User: The target is the RCK C-terminal domain of the Trk system potassium uptake protein TrkA from Halomonas elongata.

Target sequence: VNVHSLRRGAAEAIEAIAHGDTQSSKVVGRAIGDIDLPSGTTIGAVVRGKEVLIAHDDVVVESGDHVILFVIDKRRIRDVERLFQV

Starting minibinder: SNNLSYKELVELIIKQVDEMIKVAEKGKGTEKELENLLKQAISDMRSSAYKDDEDIIKIIARLVGLLNHPELSKEEKVEYLKDVKEDLKKMQ

Folding the sequences together gives this model.
Amino acid sequence: VNVHSLRRGAAEAIEAIAHGDTQSSKVVGRAIGDIDLPSGTTIGAVVRGKEVLIAHDDVVVESGDHVILFVIDKRRIRDVERLFQV
Amino acid sequence: SNNLSYKELVELIIKQVDEMIKVAEKGKGTEKELENLLKQAISDMRSSAYKDDEDIIKIIARLVGLLNHPELSKEEKVEYLKDVKEDLKKMQ
């Protein structure tokens, strides 16, 4: 599983790990603004190695990135899992 | 660099997150105060001996996310901050 819940609740932050490459992944190689995020989901930050990146729309997701998402409805977590699957 | 131990740093950040929750619960007219508290906690972690610690980096990332999403509701901010506090307590 490429998604780890940071805490379960009605609204939560989720860590999703980007795996694969531009052909296998729906997110790797795409700018944040171009990713089709599930409704009620927003990218808060990207952890790349030891760096914390502000999630500007033109930041391109790379393989190995840990993407921190805010998910208002925990039922959307499955959709996030699907998005980050390779 | 910062002289705080890991335990002392985590305790400091917990206190700061508690103040953030208190400020977020007030809501009206507190946006700048919350922003300043978030910036201070991020700065304290980044100036510490533990700035490269995997758990500390993830706490930083969660607070950076809140700082850059001021449109989140009062209730959402409080819930996310309580989640951060719970994880910090596990790091003790």

All structures and binding outcomes here are computed, not measured.

Is E86S predicted to make this a better binder?

Model: No, it is predicted to be much the same. In helix 4, E86 rests against target R7. Serine gives that up while binder D83 picks up target L6, so the glutamate seems dispensable. The starting design remains the parent, the best so far, on which each change is made.

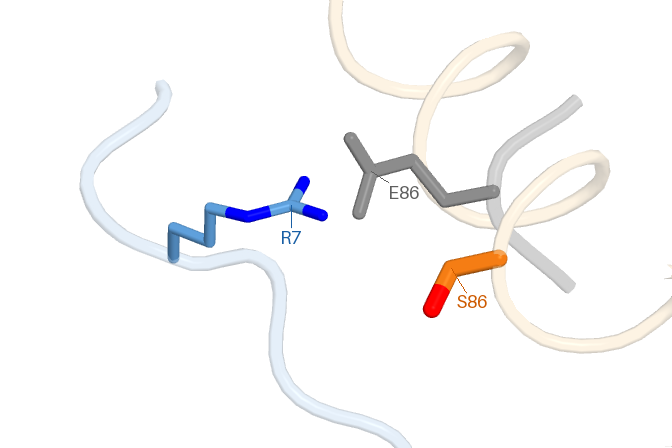
E86S beside target R7, with the old side chain gray, the new one orange and target residues blue. Only one of the repeated predictions is pictured each time, with dashes for its possible hydrogen bonds; some don't hold up in repeat predictions, and the text doesn't count them.

User: Does predicted binding get worse or better with D52H/I57E?

Model: Much worse, most likely. Loop residue D52 lies against target K50, and I57 in helix 3 against target V47 and K50. The variant has no reliable placement. Losing an acid beside lysine or putting a charge beside valine could each be responsible. Neither change is kept.

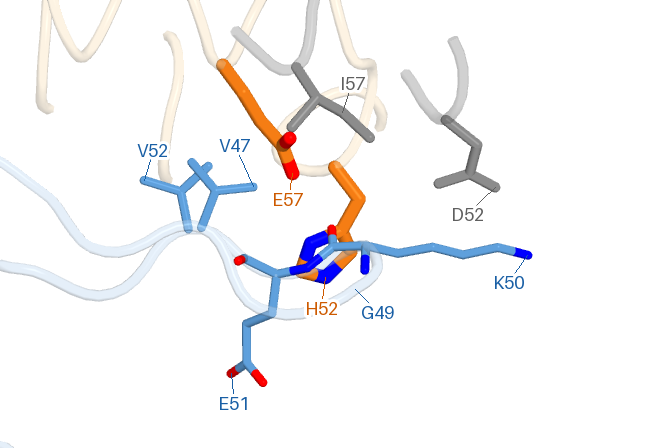
D52H/I57E with target V47, K50 and V52.

User: True or false: V64A/E86R is predicted to bind less tightly than the parent.

Model: True, far less tightly in the prediction. V64 in helix 3 covers target V52, whereas alanine only grazes target V52 and I54. R86 loses the contact with target R7. Serine lost that harmlessly, which casts suspicion on V64A, but arginine might also repel target R7. The parent stays.

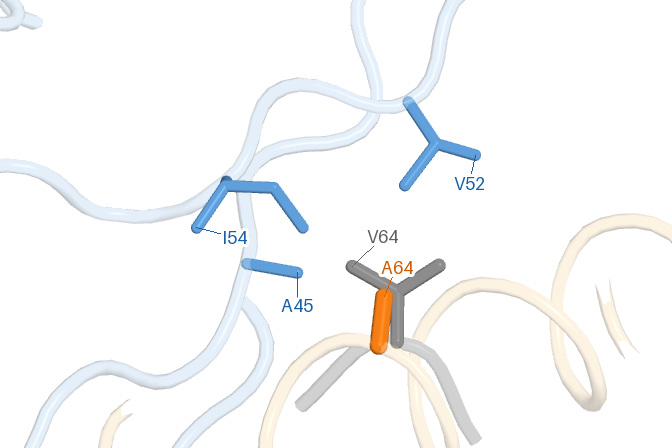
V64A with target A45, V52 and I54.

User: Predict the effect of K58M/G65A on complex formation.

Model: Complex formation is predicted to be favored, and this becomes the parent. In helix 3, position 58 trades a salt bridge with target E15 for methionine packing against target I68. G65 hardly reaches target G44, A45 and F70, while alanine settles against G44 and F70. Binder I57 loses target V47. Added nonpolar contact plausibly explains the gain, though the changes share the credit.

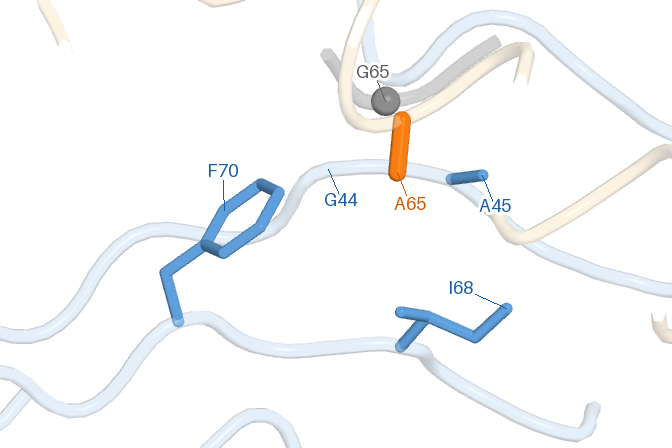
G65A with target G44, A45, I68 and F70.

User: Claim: N68Y/L72E is a better predicted binder than the parent. Agree or disagree?

Model: Disagree; it is predicted to bind far worse, with no dependable pose. N68 in helix 3 just brushes target I54, and loop residue L72 leans on target F70. Tyrosine may be too bulky, or glutamate a poor partner for the aromatic ring. Both are dropped.

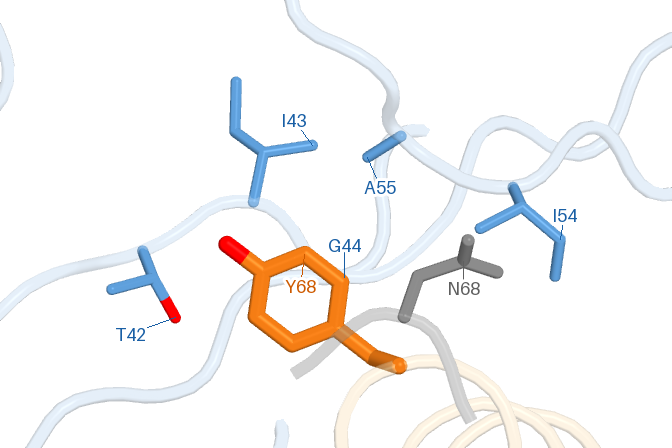
N68Y with target T42, I43, G44 and I54.

User: Is the binder expected to bind better with H69R/Y80V?

Model: Yes, predicted binding improves, making this the parent. In the loop, R69 keeps histidine's hydrogen bond to the target I43 backbone and its contact with target F70, and adds target T42. In helix 4, V80 keeps target F70 but gives up tyrosine's contact with target A13. Binder A65 also gains target I68. Longer reach at 69 or less bulk at 80 may improve the fit.

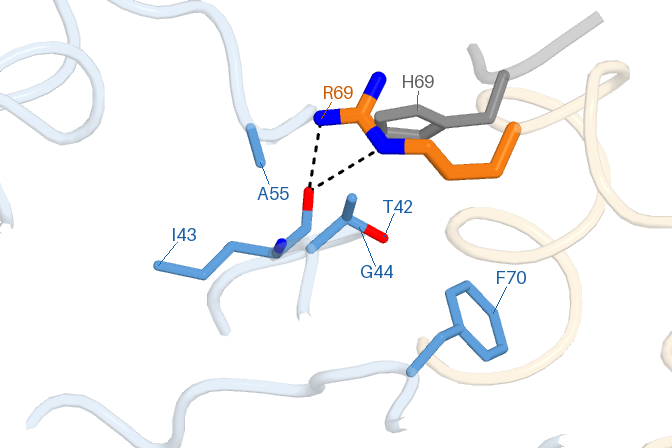
H69R with target T42, I43 and F70.

User: Does A61S make for a better predicted binder?

Model: No, a far worse one in the prediction. A61 in helix 3 sits against target V52, and with serine the model finds no convincing complex. A hydroxyl is probably costly to bury against this nonpolar surface. Alanine stays.

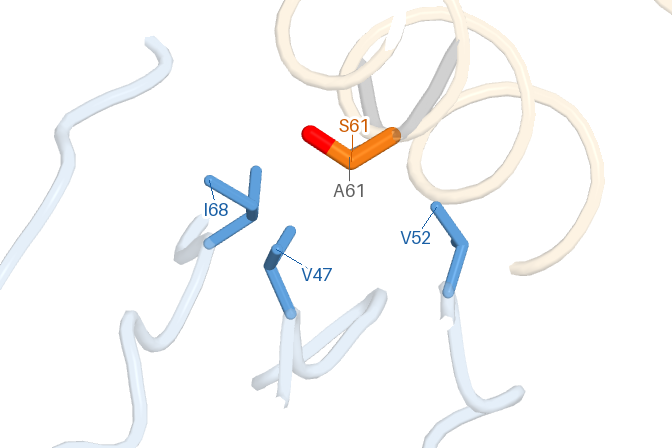
A61S overlaid on the parent's pose, with target V47, V52 and I68.

User: Is binding modelled as worse or better with I60A/E76K?

Model: Worse, most likely by a wide margin. I60 in helix 3 contacts target V52, and E76 in helix 4 contacts target A11 and I72. The variant's placement is uncertain. Lost nonpolar bulk at 60 or reversed charge at 76 could be the cause, and neither is carried forward.

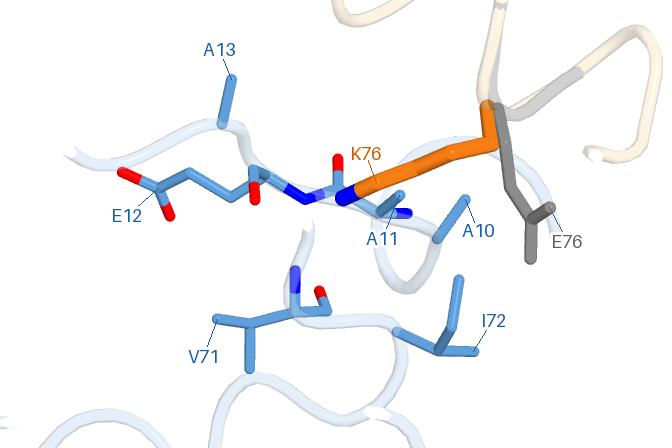
E76K overlaid on the parent's pose, with target A11, E12 and I72.

User: True or false: E75D is expected to bind less tightly than the parent.

Model: False; predicted binding is roughly equal. Neither acid at this helix 4 position holds a lasting contact with the target, so shortening it presumably matters little. The parent is unchanged.

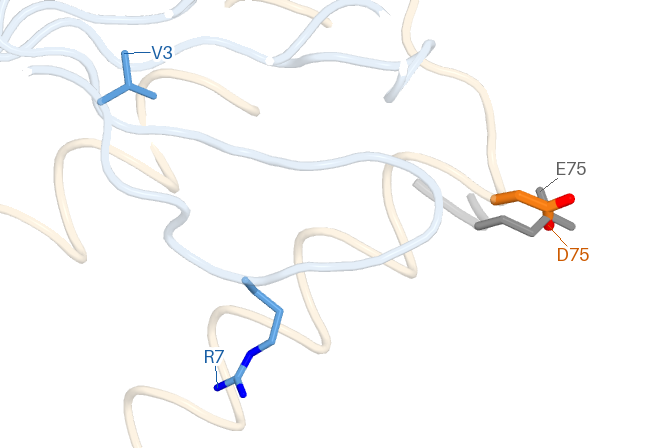
E75D with target V3 and R7.

User: What is the predicted effect of N68A on complex formation?

Model: It is predicted to be strongly disfavored. In this parent, N68 lies against target I54, and the alanine variant has no trustworthy pose. Together with the earlier tyrosine variant, this suggests a need for a medium-sized, perhaps polar, side chain. Asparagine stays.

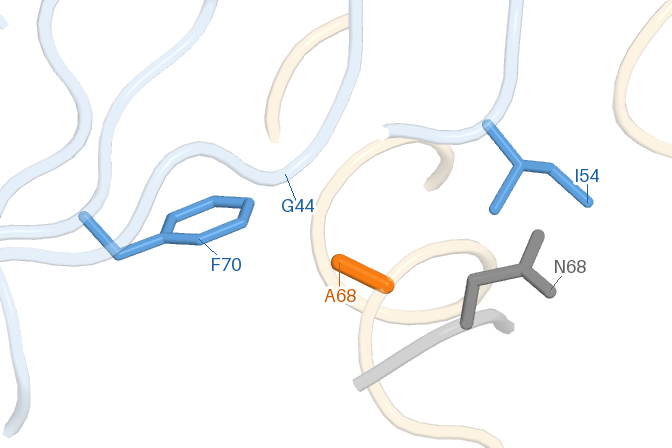
N68A with target G44, I54 and F70.

User: Claim: A65E beats the parent in predicted binding. Agree or disagree?

Model: Disagree; it is predicted to bind much worse. A65 nestles against target G44, I68 and F70, and glutamate leaves the complex poorly defined. That spot probably has neither room for the side chain nor a partner for its charge. The change is discarded.

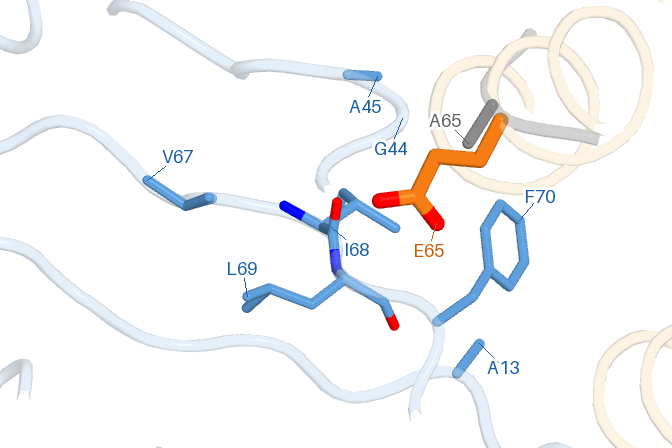
A65E overlaid on the parent's pose, with target G44, I68 and F70.

User: Does the model have the binder binding better with L66K?

Model: No, far worse in the prediction. L66 in helix 3 is among the nonpolar residues around target F70, and lysine yields no credible placement. A charge likely disrupts that cluster, so leucine is retained.

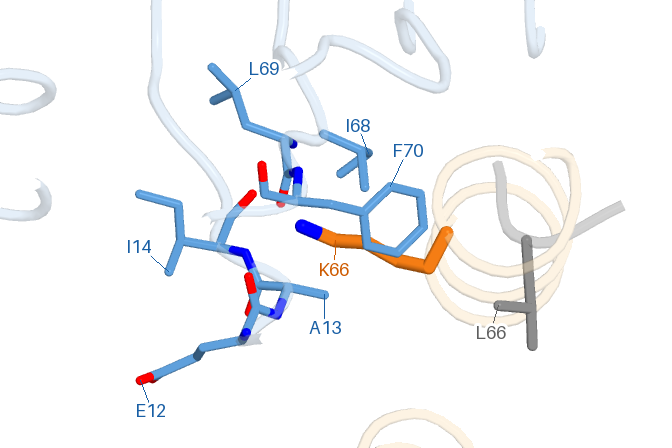
L66K overlaid on the parent's pose, with target I68, L69 and F70.

User: Would A65K make this a better binder in the predictions?

Model: No, it is predicted to be much worse. The binder adopts a different pose, in which K65 touches target V47 and hydrogen-bonds to target H66, abandoning alanine's place against target G44, I68 and F70. Lysine apparently cannot fit the original site, and the parent stands.

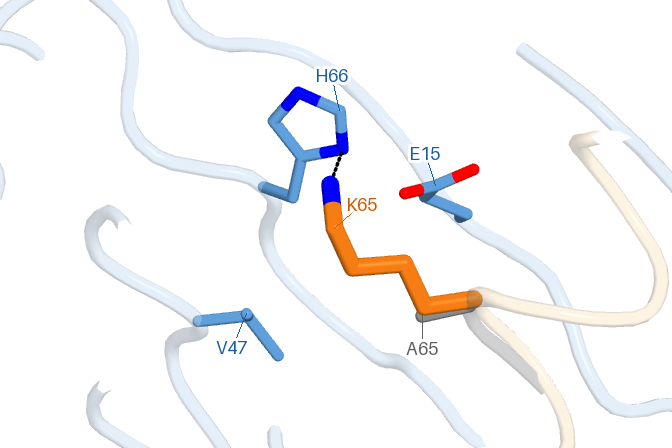
A65K with target E15, V47 and H66, the parent overlaid on the variant's pose.

User: Does A65L/L72A make predicted binding worse or better?

Model: Most likely far worse, with no settled pose. Leucine may overfill A65's space by target G44, I68 and F70, while shrinking L72 may uncover target F70. Crowding would match the other large residues at 65, but the two effects cannot be separated. Neither change is kept.

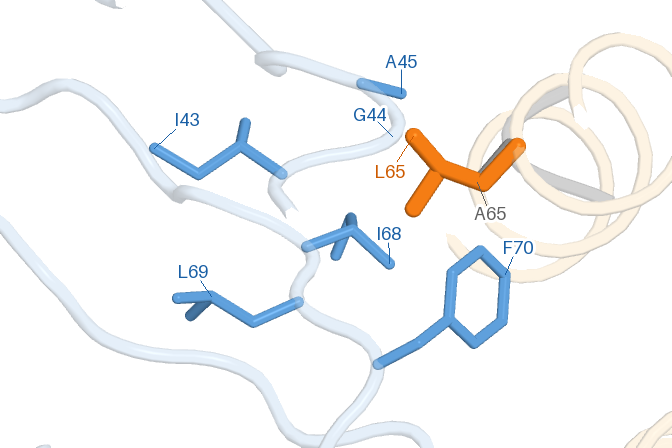
A65L overlaid on the parent's pose, with target G44, I68 and F70.

User: True or false: I57N/L66K has weaker predicted binding than the parent.

Model: True, predicted binding is much weaker. I57 contacts target K50 and L66 contacts target F70 in the parent, but the variant cannot be placed reliably. L66K alone already does this, so the trial says little about asparagine at 57. The parent stays.

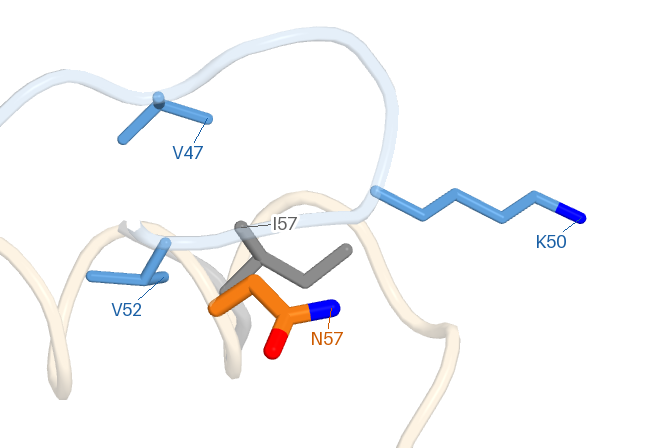
I57N overlaid on the parent's pose, with target V47, K50 and V52.

User: Predict how R46V/E79H affects complex formation.

Model: It is predicted to be heavily disfavored, leaving no clear pose. R46 in helix 2 only skims target V52, and E79 in helix 4 touches target A10. These modest contacts do not explain so large a loss. Both changes are dropped.

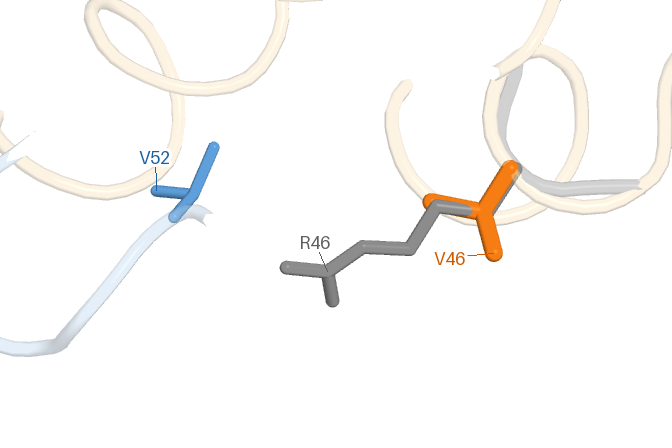
R46V overlaid on the parent's pose, with target V52.

User: Claim: R62N is predicted to outdo the parent. Agree or disagree?

Model: Disagree; predicted binding is far worse. R62 in helix 3 makes only glancing contact with target I68, yet the asparagine variant has no dependable placement. The contact offers little explanation, although asparagine generally suits helices less well. Arginine stays.

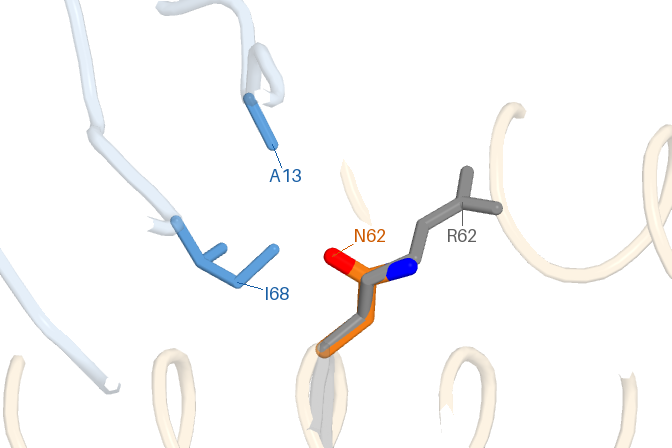
R62N overlaid on the parent's pose, with target A13 and I68.

User: Is binding predicted to be better with E76F?

Model: Yes, it is predicted to be better, and the change is kept. E76 touches target A11 and I72, whereas phenylalanine packs against target F70 and I72. An aromatic ring likely suits these nonpolar neighbors better than an acid does, even though binder A65 loses target I68.

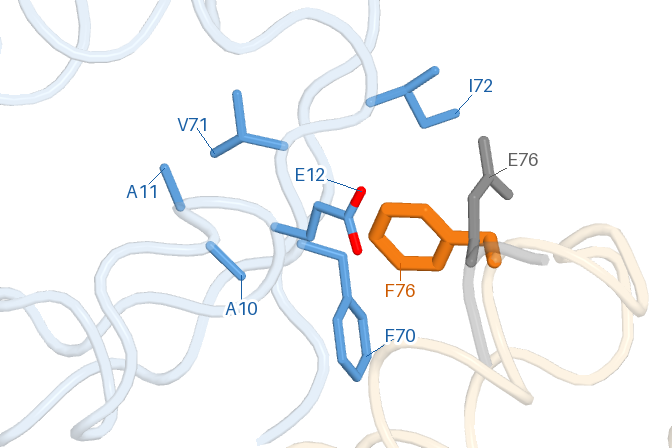
E76F with target A11, F70 and I72.

User: Which design is best overall, and what does this target want from a binder?

Model: The best carries K58M/G65A/H69R/E76F/Y80V. It is predicted to bind far better than the starting design, with a confidently modelled interface.

Final sequence: SNNLSYKELVELIIKQVDEMIKVAEKGKGTEKELENLLKQAISDMRSSAYKDDEDIIMIIARLVALLNRPELSKEFKVEVLKDVKEDLKKMQ

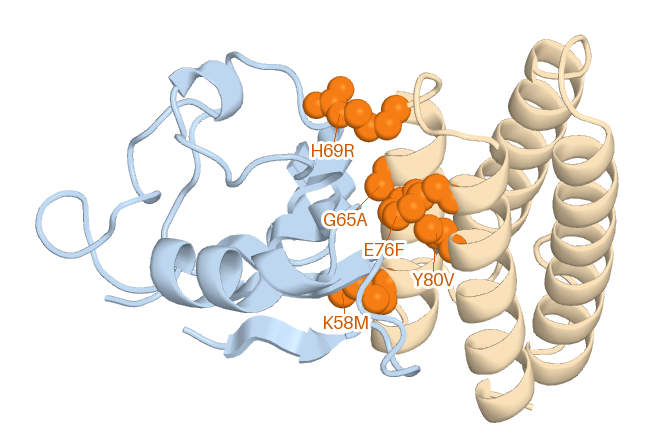
The final complex, with the target pale blue, the binder pale orange and the changed side chains as orange spheres.

The predictions favor nonpolar cover over the target's strands. Binder A65, L66, L72, F76 and V80 surround target F70. Binder I60, A61 and V64 cover target V52, and M58 reaches target L6 and I68. Polar residues add anchors: binder N68 hydrogen-bonds to the target G44 backbone, and R69 to target T42 and the I43 backbone.

Single changes give the firmest guidance on the binder, favoring alanine at 61 and 65, arginine at 62, leucine at 66, asparagine at 68 and phenylalanine at 76. Positions 75 and 86 look more forgiving. The predictions argue against a hydroxyl at 61, large or charged residues at 65, lysine at 66, and shortening 62 or 68. Less certainly, from paired changes, they also discourage trimming the nonpolar side chains at 60, 64 and 72.